# Questions at the interface of an antibody and an ADF-H domain

An arginine projects from a helix of our target, an ADF-H domain-containing protein, and meets an aspartate and a tyrosine of an antibody Fv. All structures and binding effects discussed here are computed, and none is measured.

Target: MALNVKVCEIDPDLKKKLKEFRFRKSHNNAAVIMKIDRAKQLVHLDEILEDINVDQLRESLPDHQPRFVVYSYKLDHDDGRISYPLCFIFITPPDCKPELQMMYAGTKLSLVKEADLTKVFEIRLLEELTEEWLHEKLGKR

Starting Fv: VH: QVQLVQSGAEVKKPGASVKVSCKAFGYTFTKRRIHWVRQAPGQGLEWVGWIQPNSGRTNYAQKFQGRVTMTRDTSISTAYMELSRLRSDDTAVYYCARALSTETIIEIWGQGTMVTVSS VL: DIQMTQSPSSVSASVGDRVTIACRASESIFDDLNWYQQRPGKAPQLLIYAADYLQSGVPSRFSGSGSGTDFTLTINSLQPEDFATYYCQQSYGRRGTFGGGTKLEIK

Predicted structure:
Amino acid sequence: MALNVKVCEIDPDLKKKLKEFRFRKSHNNAAVIMKIDRAKQLVHLDEILEDINVDQLRESLPDHQPRFVVYSYKLDHDDGRISYPLCFIFITPPDCKPELQMMYAGTKLSLVKEADLTKVFEIRLLEELTEEWLHEKLGKR
Amino acid sequence: QVQLVQSGAEVKKPGASVKVSCKAFGYTFTKRRIHWVRQAPGQGLEWVGWIQPNSGRTNYAQKFQGRVTMTRDTSISTAYMELSRLRSDDTAVYYCARALSTETIIEIWGQGTMVTVSS
Amino acid sequence: DIQMTQSPSSVSASVGDRVTIACRASESIFDDLNWYQQRPGKAPQLLIYAADYLQSGVPSRFSGSGSGTDFTLTINSLQPEDFATYYCQQSYGRRGTFGGGTKLEIK
Repeated sequence: MALNVKVCEIDPDLKKKLKEFRFRKSHNNAAVIMKIDRAKQLVHLDEILEDINVDQLRESLPDHQPRFVVYSYKLDHDDGRISYPLCFIFITPPDCKPELQMMYAGTKLSLVKEADLTKVFEIRLLEELTEEWLHEKLGKR
Repeated sequence: QVQLVQSGAEVKKPGASVKVSCKAFGYTFTKRRIHWVRQAPGQGLEWVGWIQPNSGRTNYAQKFQGRVTMTRDTSISTAYMELSRLRSDDTAVYYCARALSTETIIEIWGQGTMVTVSS
Repeated sequence: DIQMTQSPSSVSASVGDRVTIACRASESIFDDLNWYQQRPGKAPQLLIYAADYLQSGVPSRFSGSGSGTDFTLTINSLQPEDFATYYCQQSYGRRGTFGGGTKLEIK
């Protein structure tokens, strides 16, 4: 018998939304917030937010439950270039129930692969989610 | 201990406005959303909306769009709900309540404020 | 707009009975369903959040279940203090909508 970390299935509608989000034509700050339904062992869409800055994103996240976020961030580089990196952010607040933490941790890799993203970040305290922190993670001076 | 204390009962005529206050104690006011929920006599609970005290952002139930305004004064840890163009069917107990998080899960309730609208 | 339907609207029961209250959403809300208890003359109190997580201090005789559109609150072995009105509330998408309530009365 193989012992496995609990890995949730990905809601087909969420897969579709992630694909649409990744190939979106809009050039703005936007986020896909995702959560797990424990009973169905299913990661699904929580909310899509448009035209939000990092502070507004932080205010839209719970401080006692985990979340997965894909964030399209408008990054103004020092040389004048503008890019829209897609960031996968795993939020794991310390007060989460252990079984929920395990489900999120076990599902992270499959969800990152589904989203086809390489910029993957993890935070434990919501106050860490700042524009300065994000610039540091993205390599902006 | 965490506590929400609301202003006293109000009696208003149709067409008037009412502003209910909700003062927070025992926690960092700006870290949790404040919801407003009303209950007409003998009836169920009806969600009116929420305010995020840090930013002042609000979200109102569609039924109340254009008639409700939620504000706050962070210097005195107080939230306000103002309902305008009152009608007799706005007669209810109005509760403020603190969210468990930044979500709509409500954890702590105020004592309620009776608002009576009569001619 | 998500509508929440509770049934029954009232229940008569005796101390020691098992009671089940149902809540149905007009569309899937996944597990974003919360239960509240309101005793006469008092403000509501949170019992259960995220369908089946008991709030701190809530007795284990209360339990919740369900996901998607159909949810249940169960009270095992009713106590005198459990005679109250019970409300479900959806919290999907950062908006809150309550069910119509279920009044639990002494038989």

Binder residues are marked VH or VL and numbered sequentially along each chain, not by an antibody scheme. That arginine is target R38. VL covers it and the nearby strands, while VH lies mainly along the helix and loop from target Q56 to H64. Each mutant is compared with the parent sequence, meaning the best design so far.

## Target R38 and the stretch from E59 to R67

Q: Up, down, or flat: how does VH R33H affect predicted binding?

A: Down. This CDR-H1 arginine only grazes target E59 and S60, yet with histidine the complex cannot be modelled reliably. A long, positive side chain may suit the acidic neighbourhood even without a firm contact.

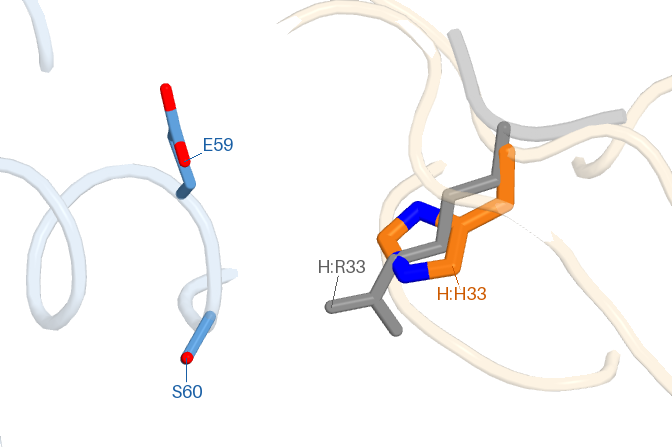
VH R33H, with the old side chain in gray, the new one in orange, and target E59 and S60 in blue. Dashes in these pictures mark polar contacts in a single prediction; the text follows the consensus of the predictions, so the two can differ.

Q: Does VL Y53W favour binding or disfavour it?

A: Favours it, by prediction, and the change enters the parent sequence. In CDR-L2, tyrosine hydrogen-bonds to target R38 and rests against R38 and K97. Tryptophan gives up the bond but extends the packing to target Q65 and L100. Its broader ring probably outweighs the losses, which include VL S67's contact with target K40 and VL R94's links to target D46 and S60.

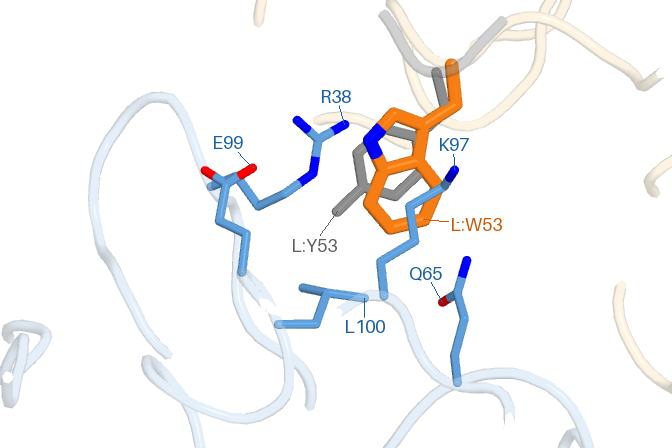
VL Y53W among target R38, Q65, K97, E99 and L100.

Q: Suppose VH T102F is introduced. What happens to binding?

A: It is expected to weaken greatly. This CDR-H3 threonine nestles against target S60 and L61 and hydrogen-bonds to their backbone. Phenylalanine has no hydroxyl and is probably too bulky here, and the mutant finds no convincing placement.

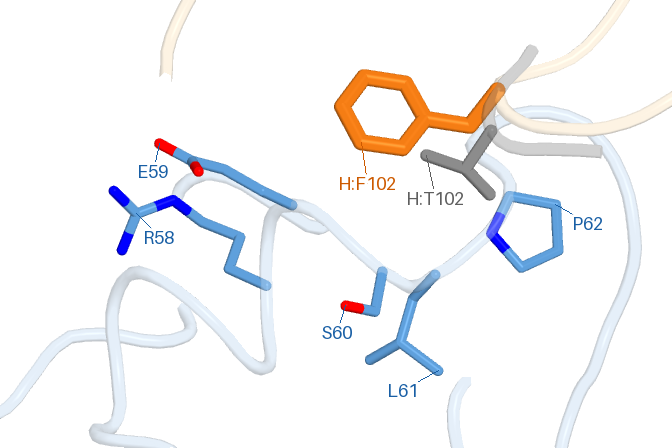
VH T102F beside target residues R58 to P62.

Q: Is VH Q52N predicted to be a poorer binder than the parent sequence?

A: Yes, far poorer. The CDR-H2 glutamine merely brushes target E59, but shortening it by a methylene leaves the binding mode uncertain. So light a contact does not explain so large a loss.

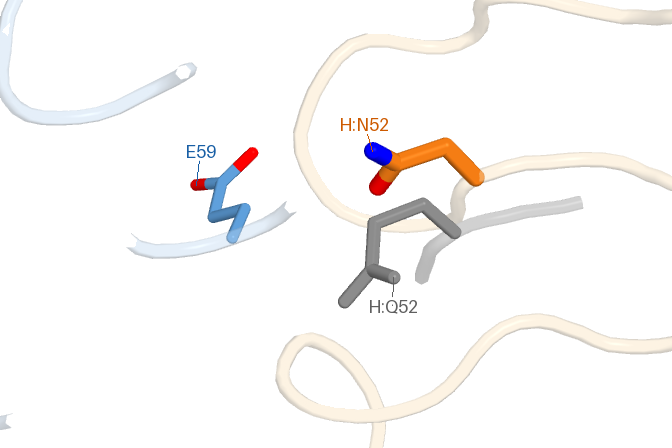
VH Q52N near target E59.

Q: Does VL Y49I raise predicted binding?

A: It doesn't; it lowers it sharply. This framework tyrosine just reaches target Q65, and the isoleucine mutant has no dependable fit. The ring may support the neighbouring loops in a way a branched side chain cannot.

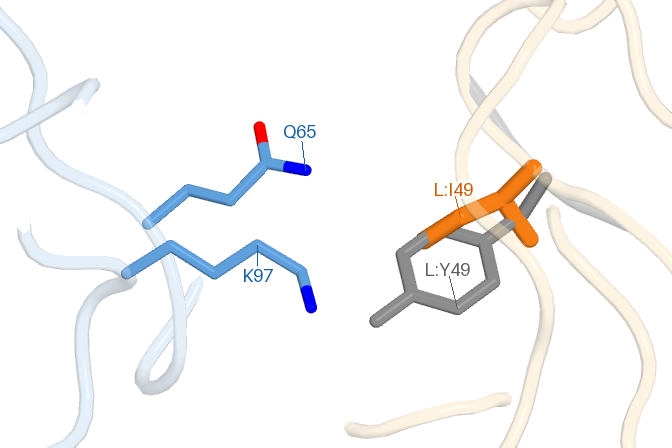
VL Y49I, laid onto the earlier design's pose, with target Q65 and K97.

Q: Up, down, or flat: where does VH E103D send modelled binding?

A: Far down. The CDR-H3 glutamate forms salt bridges with target K35 and R67. Aspartate keeps R67, loses K35 and sits near the like charge of target D46, although VL S67 regains target K40. The charge is unchanged, so reach is the likely issue.

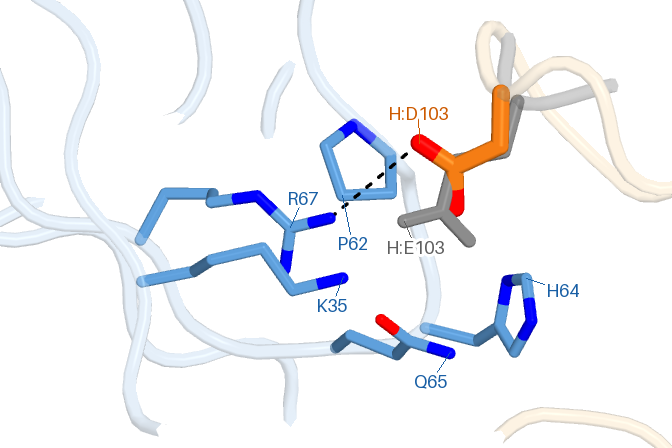
VH E103D with target K35, P62, H64, Q65 and R67.

Q: Does VL Y49L favour binding or disfavour it?

A: Strongly disfavours it, in the prediction. Tyrosine's faint contact with target Q65 again gives way to an unsettled complex. Leucine branches farther from the backbone than isoleucine, so the shared problem is probably the missing ring or its hydroxyl.

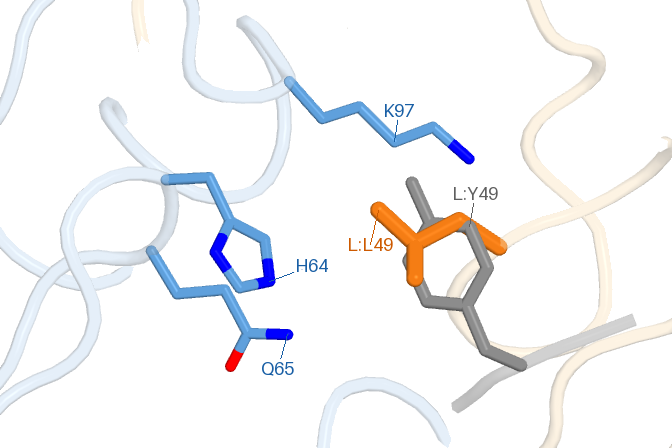
VL Y49L near target H64, Q65 and K97.

## The strand at target L45

Q: Suppose we make VL Y92R. What happens to binding?

A: It is predicted to improve, and the change is carried forward. In CDR-L3, arginine hydrogen-bonds to the backbone of target L45 just as tyrosine does. Its charge may also suit nearby target D46 and E47. Elsewhere, VH R57 gains a salt bridge with target E59, so the benefit need not be wholly local.

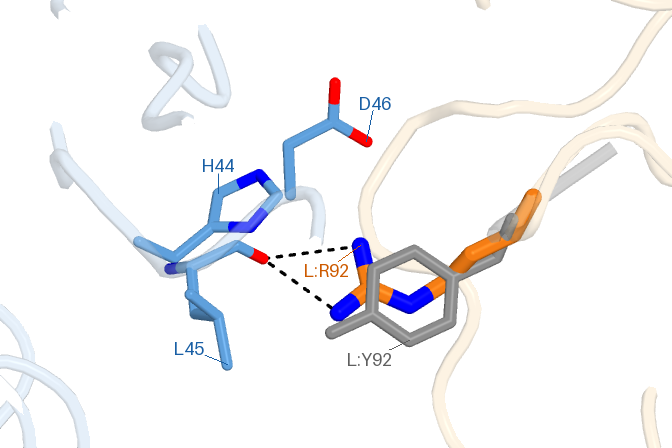
VL Y92R against target H44, L45 and D46.

Q: Is VL R92S a poorer binder than this new parent sequence?

A: Yes, poorer, as computed. The bond to the target L45 backbone disappears, and serine finds no lasting partner. Tyrosine and arginine both carry a hydrogen-bond donor far from the main chain, whereas serine seems too short.

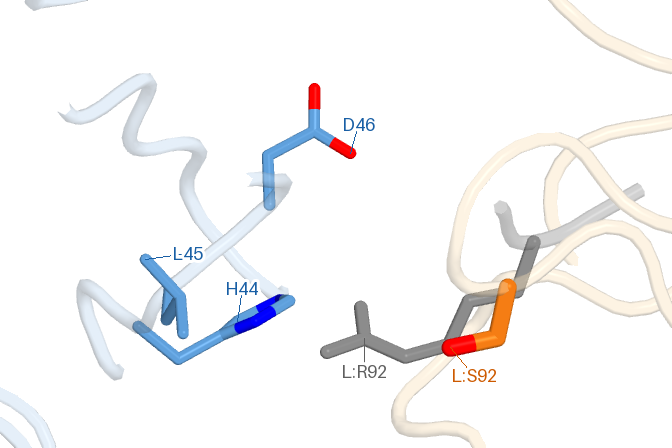
VL R92S with target H44, L45 and D46.

## Target glutamates E127 and E59

Q: Does VH K31G raise predicted binding?

A: It doesn't; it lowers it greatly. The CDR-H1 lysine makes a salt bridge with target E127, while glycine holds on to nothing. The lost ion pair is the simplest explanation, though glycine may also loosen the loop.

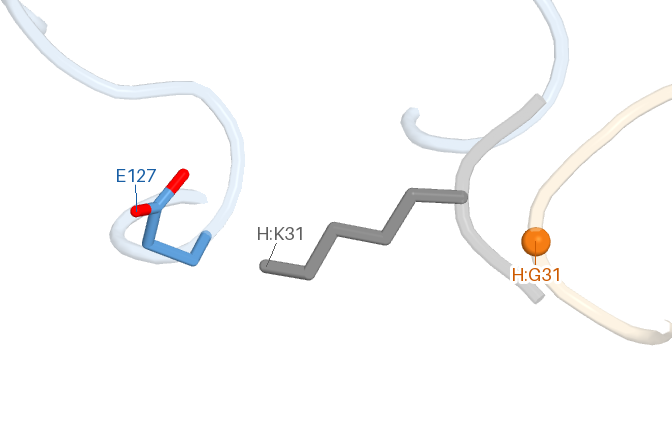
VH K31G opposite target E127.

Q: Up, down, or flat: what does VH Q52R do to computed binding?

A: Down, by a wide margin. In the current parent sequence, glutamine lies against target E59. Arginine only skims target E59 and S60, and VH R57 loses its bridge to E59. Since the shorter asparagine also fares badly, fit seems to count for more here than complementary charge.

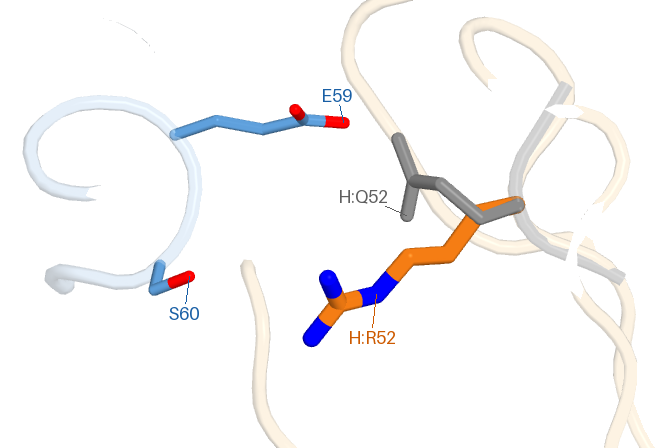
VH Q52R, with the old binder laid onto the new pose, beside target E59 and S60.

## CDR-L1 and CDR-H3

Q: Does VL F30Y favour predicted binding or disfavour it?

A: Neither, it seems, so phenylalanine stays. Its ring in CDR-L1 sits against target D37 and H44. Tyrosine keeps both, adds target L42 and hydrogen-bonds to target D11. That bond may only repay the cost of taking the polar groups out of water.

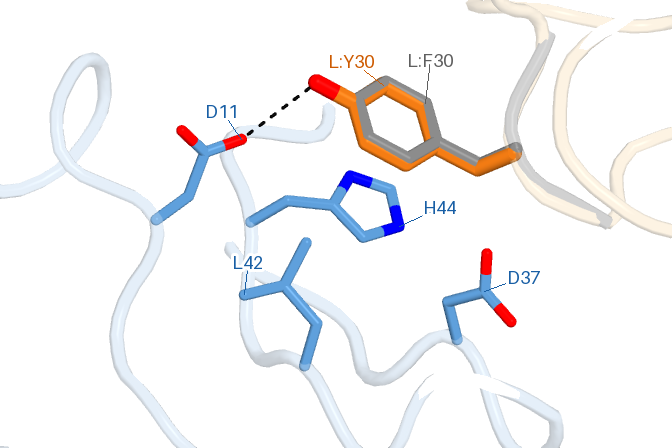
VL F30Y among target D11, D37, L42 and H44.

Q: Suppose VH S101L goes into the binder. What happens to binding?

A: It is expected to weaken. The CDR-H3 serine lies against target P62 and H64, whereas leucine contacts H64 and Q65. VH L100 also loses target H64, and VH R57 its bridge to target E59. The larger side chain may push the loop out of place.

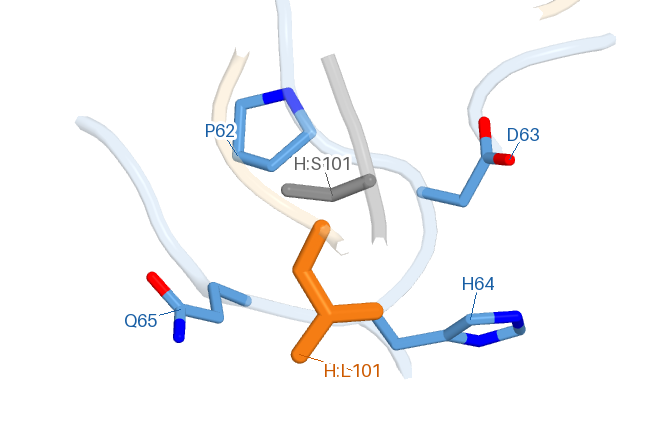
VH S101L along target P62, D63, H64 and Q65.

Q: Is VL D31E a poorer binder than the parent sequence?

A: No, it is predicted to be about equivalent, and it is not kept. Either acid in this CDR-L1 position presses against the like-charged target D37. Glutamate adds packing and a salt bridge with target R38, plus hydrogen bonds to the R38 and A39 backbone. VH R57 loses its bridge to target E59, however, and the effects may cancel.

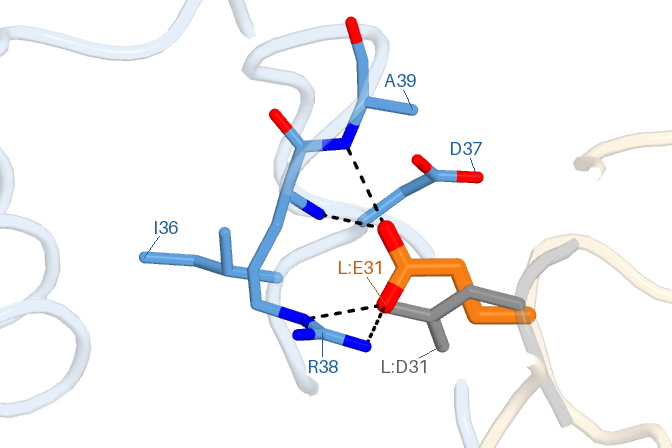
VL D31E beside target I36, D37, R38 and A39.

Q: Does VH L100K raise modelled binding?

A: It does, and it joins the parent sequence. Leucine in CDR-H3 leans on target H64, which lysine hardly reaches in this model. Across the interface, VL D31 gains a salt bridge with target R38. A small shift of the whole Fv could be responsible, but the local contacts do not explain the gain.

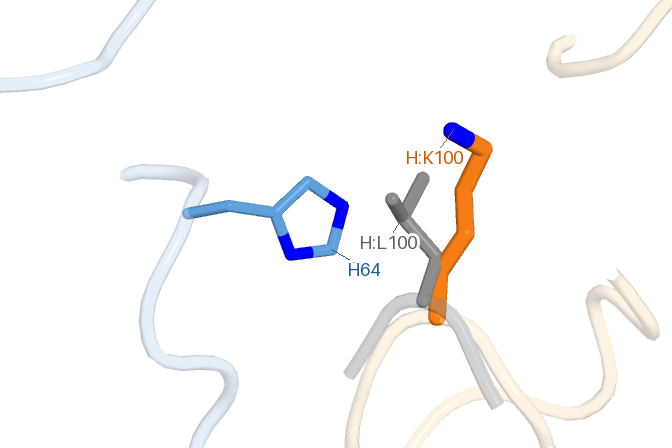
VH L100K near target H64.

Q: Up, down, or flat: how does VH I106L affect predicted binding?

A: Up, and the change is kept. Neither isoleucine nor leucine at this CDR-H3 position keeps up any contact with the target. An effect on loop shape is plausible, though only a guess.

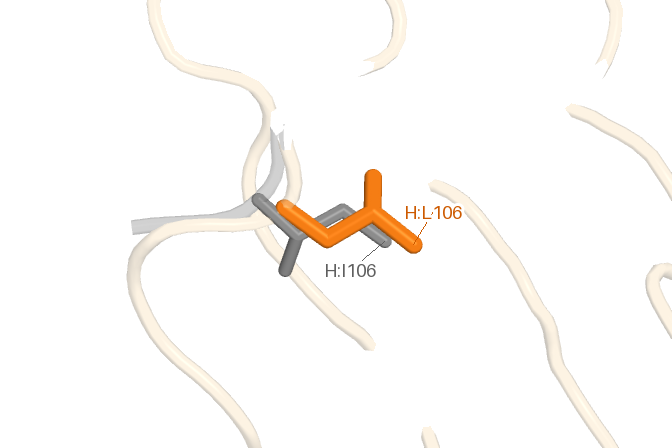
VH I106L, with no target residue close enough to be drawn.

Q: Does VL D32Y favour binding or disfavour it?

A: Disfavours it heavily, by prediction. The CDR-L1 aspartate forms a salt bridge with target K35, despite lying near target D46. Tyrosine instead rests on target K35 and H44 and hydrogen-bonds to D46. VL D31 picks up target K35, but VH E103 loses it, VH S101 loses its bond to target D63, and VL F30 leaves target D37. The ring probably disrupts a charge network shared by both chains.

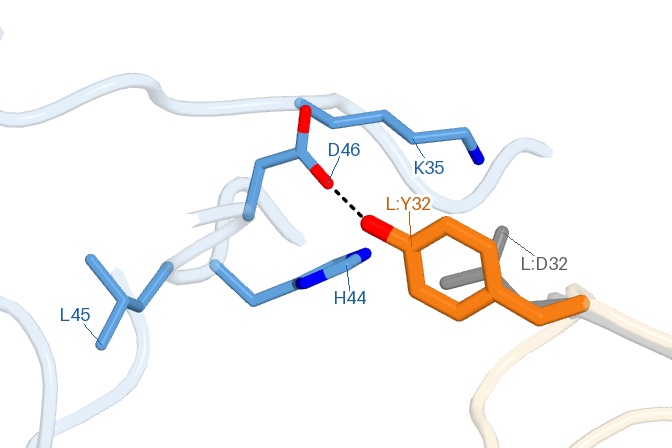
VL D32Y among target K35, H44, L45 and D46.

## The whole interface

The best design combines VH L100K/I106L with VL Y53W/Y92R. It is predicted to bind far better than the starting Fv, and its interface is modelled with confidence.

Final Fv: VH: QVQLVQSGAEVKKPGASVKVSCKAFGYTFTKRRIHWVRQAPGQGLEWVGWIQPNSGRTNYAQKFQGRVTMTRDTSISTAYMELSRLRSDDTAVYYCARAKSTETILEIWGQGTMVTVSS VL: DIQMTQSPSSVSASVGDRVTIACRASESIFDDLNWYQQRPGKAPQLLIYAADWLQSGVPSRFSGSGSGTDFTLTINSLQPEDFATYYCQQSRGRRGTFGGGTKLEIK

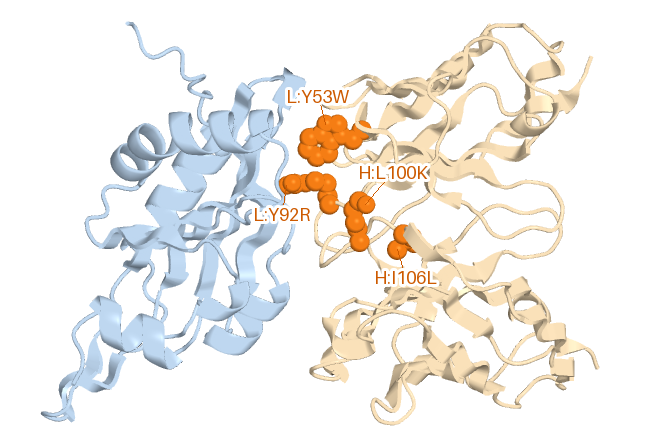
The final complex, with the target pale blue, the binder pale orange, and the side chains that differ from the start as orange spheres.

What, then, does this target want? The predictions favour acids placed precisely against its basic residues: VH E103 spanning target K35 and R67, and VL D32 sharing K35. They also favour lysine at VH 31, facing target E127. VH R32 with target D63 and VL D52 with target R38 pair up in both the starting and final models, though no mutant tests them.

On VL, the predictions prefer a broad aromatic at 53, over target R38, Q65, K97 and L100, and a long hydrogen-bond donor at 92, with arginine the best of those tried. VL 49 should keep its tyrosine. VL 30 accepts phenylalanine or tyrosine, and VL 31 either acid.

On VH, they favour the small, polar S101 and T102 against target S60 to H64, with R33 and Q52 retained near target E59. Lysine at VH 100, which rests against target H64 in the final model, and leucine at VH 106 help for reasons that remain unclear.

The changes to avoid, on these predictions, are those that add bulk at VH 101, VH 102 or VL 32, shorten the reach of VH 31, VH 103 or VL 92, or discard a residue merely because its contact with the target looks slight.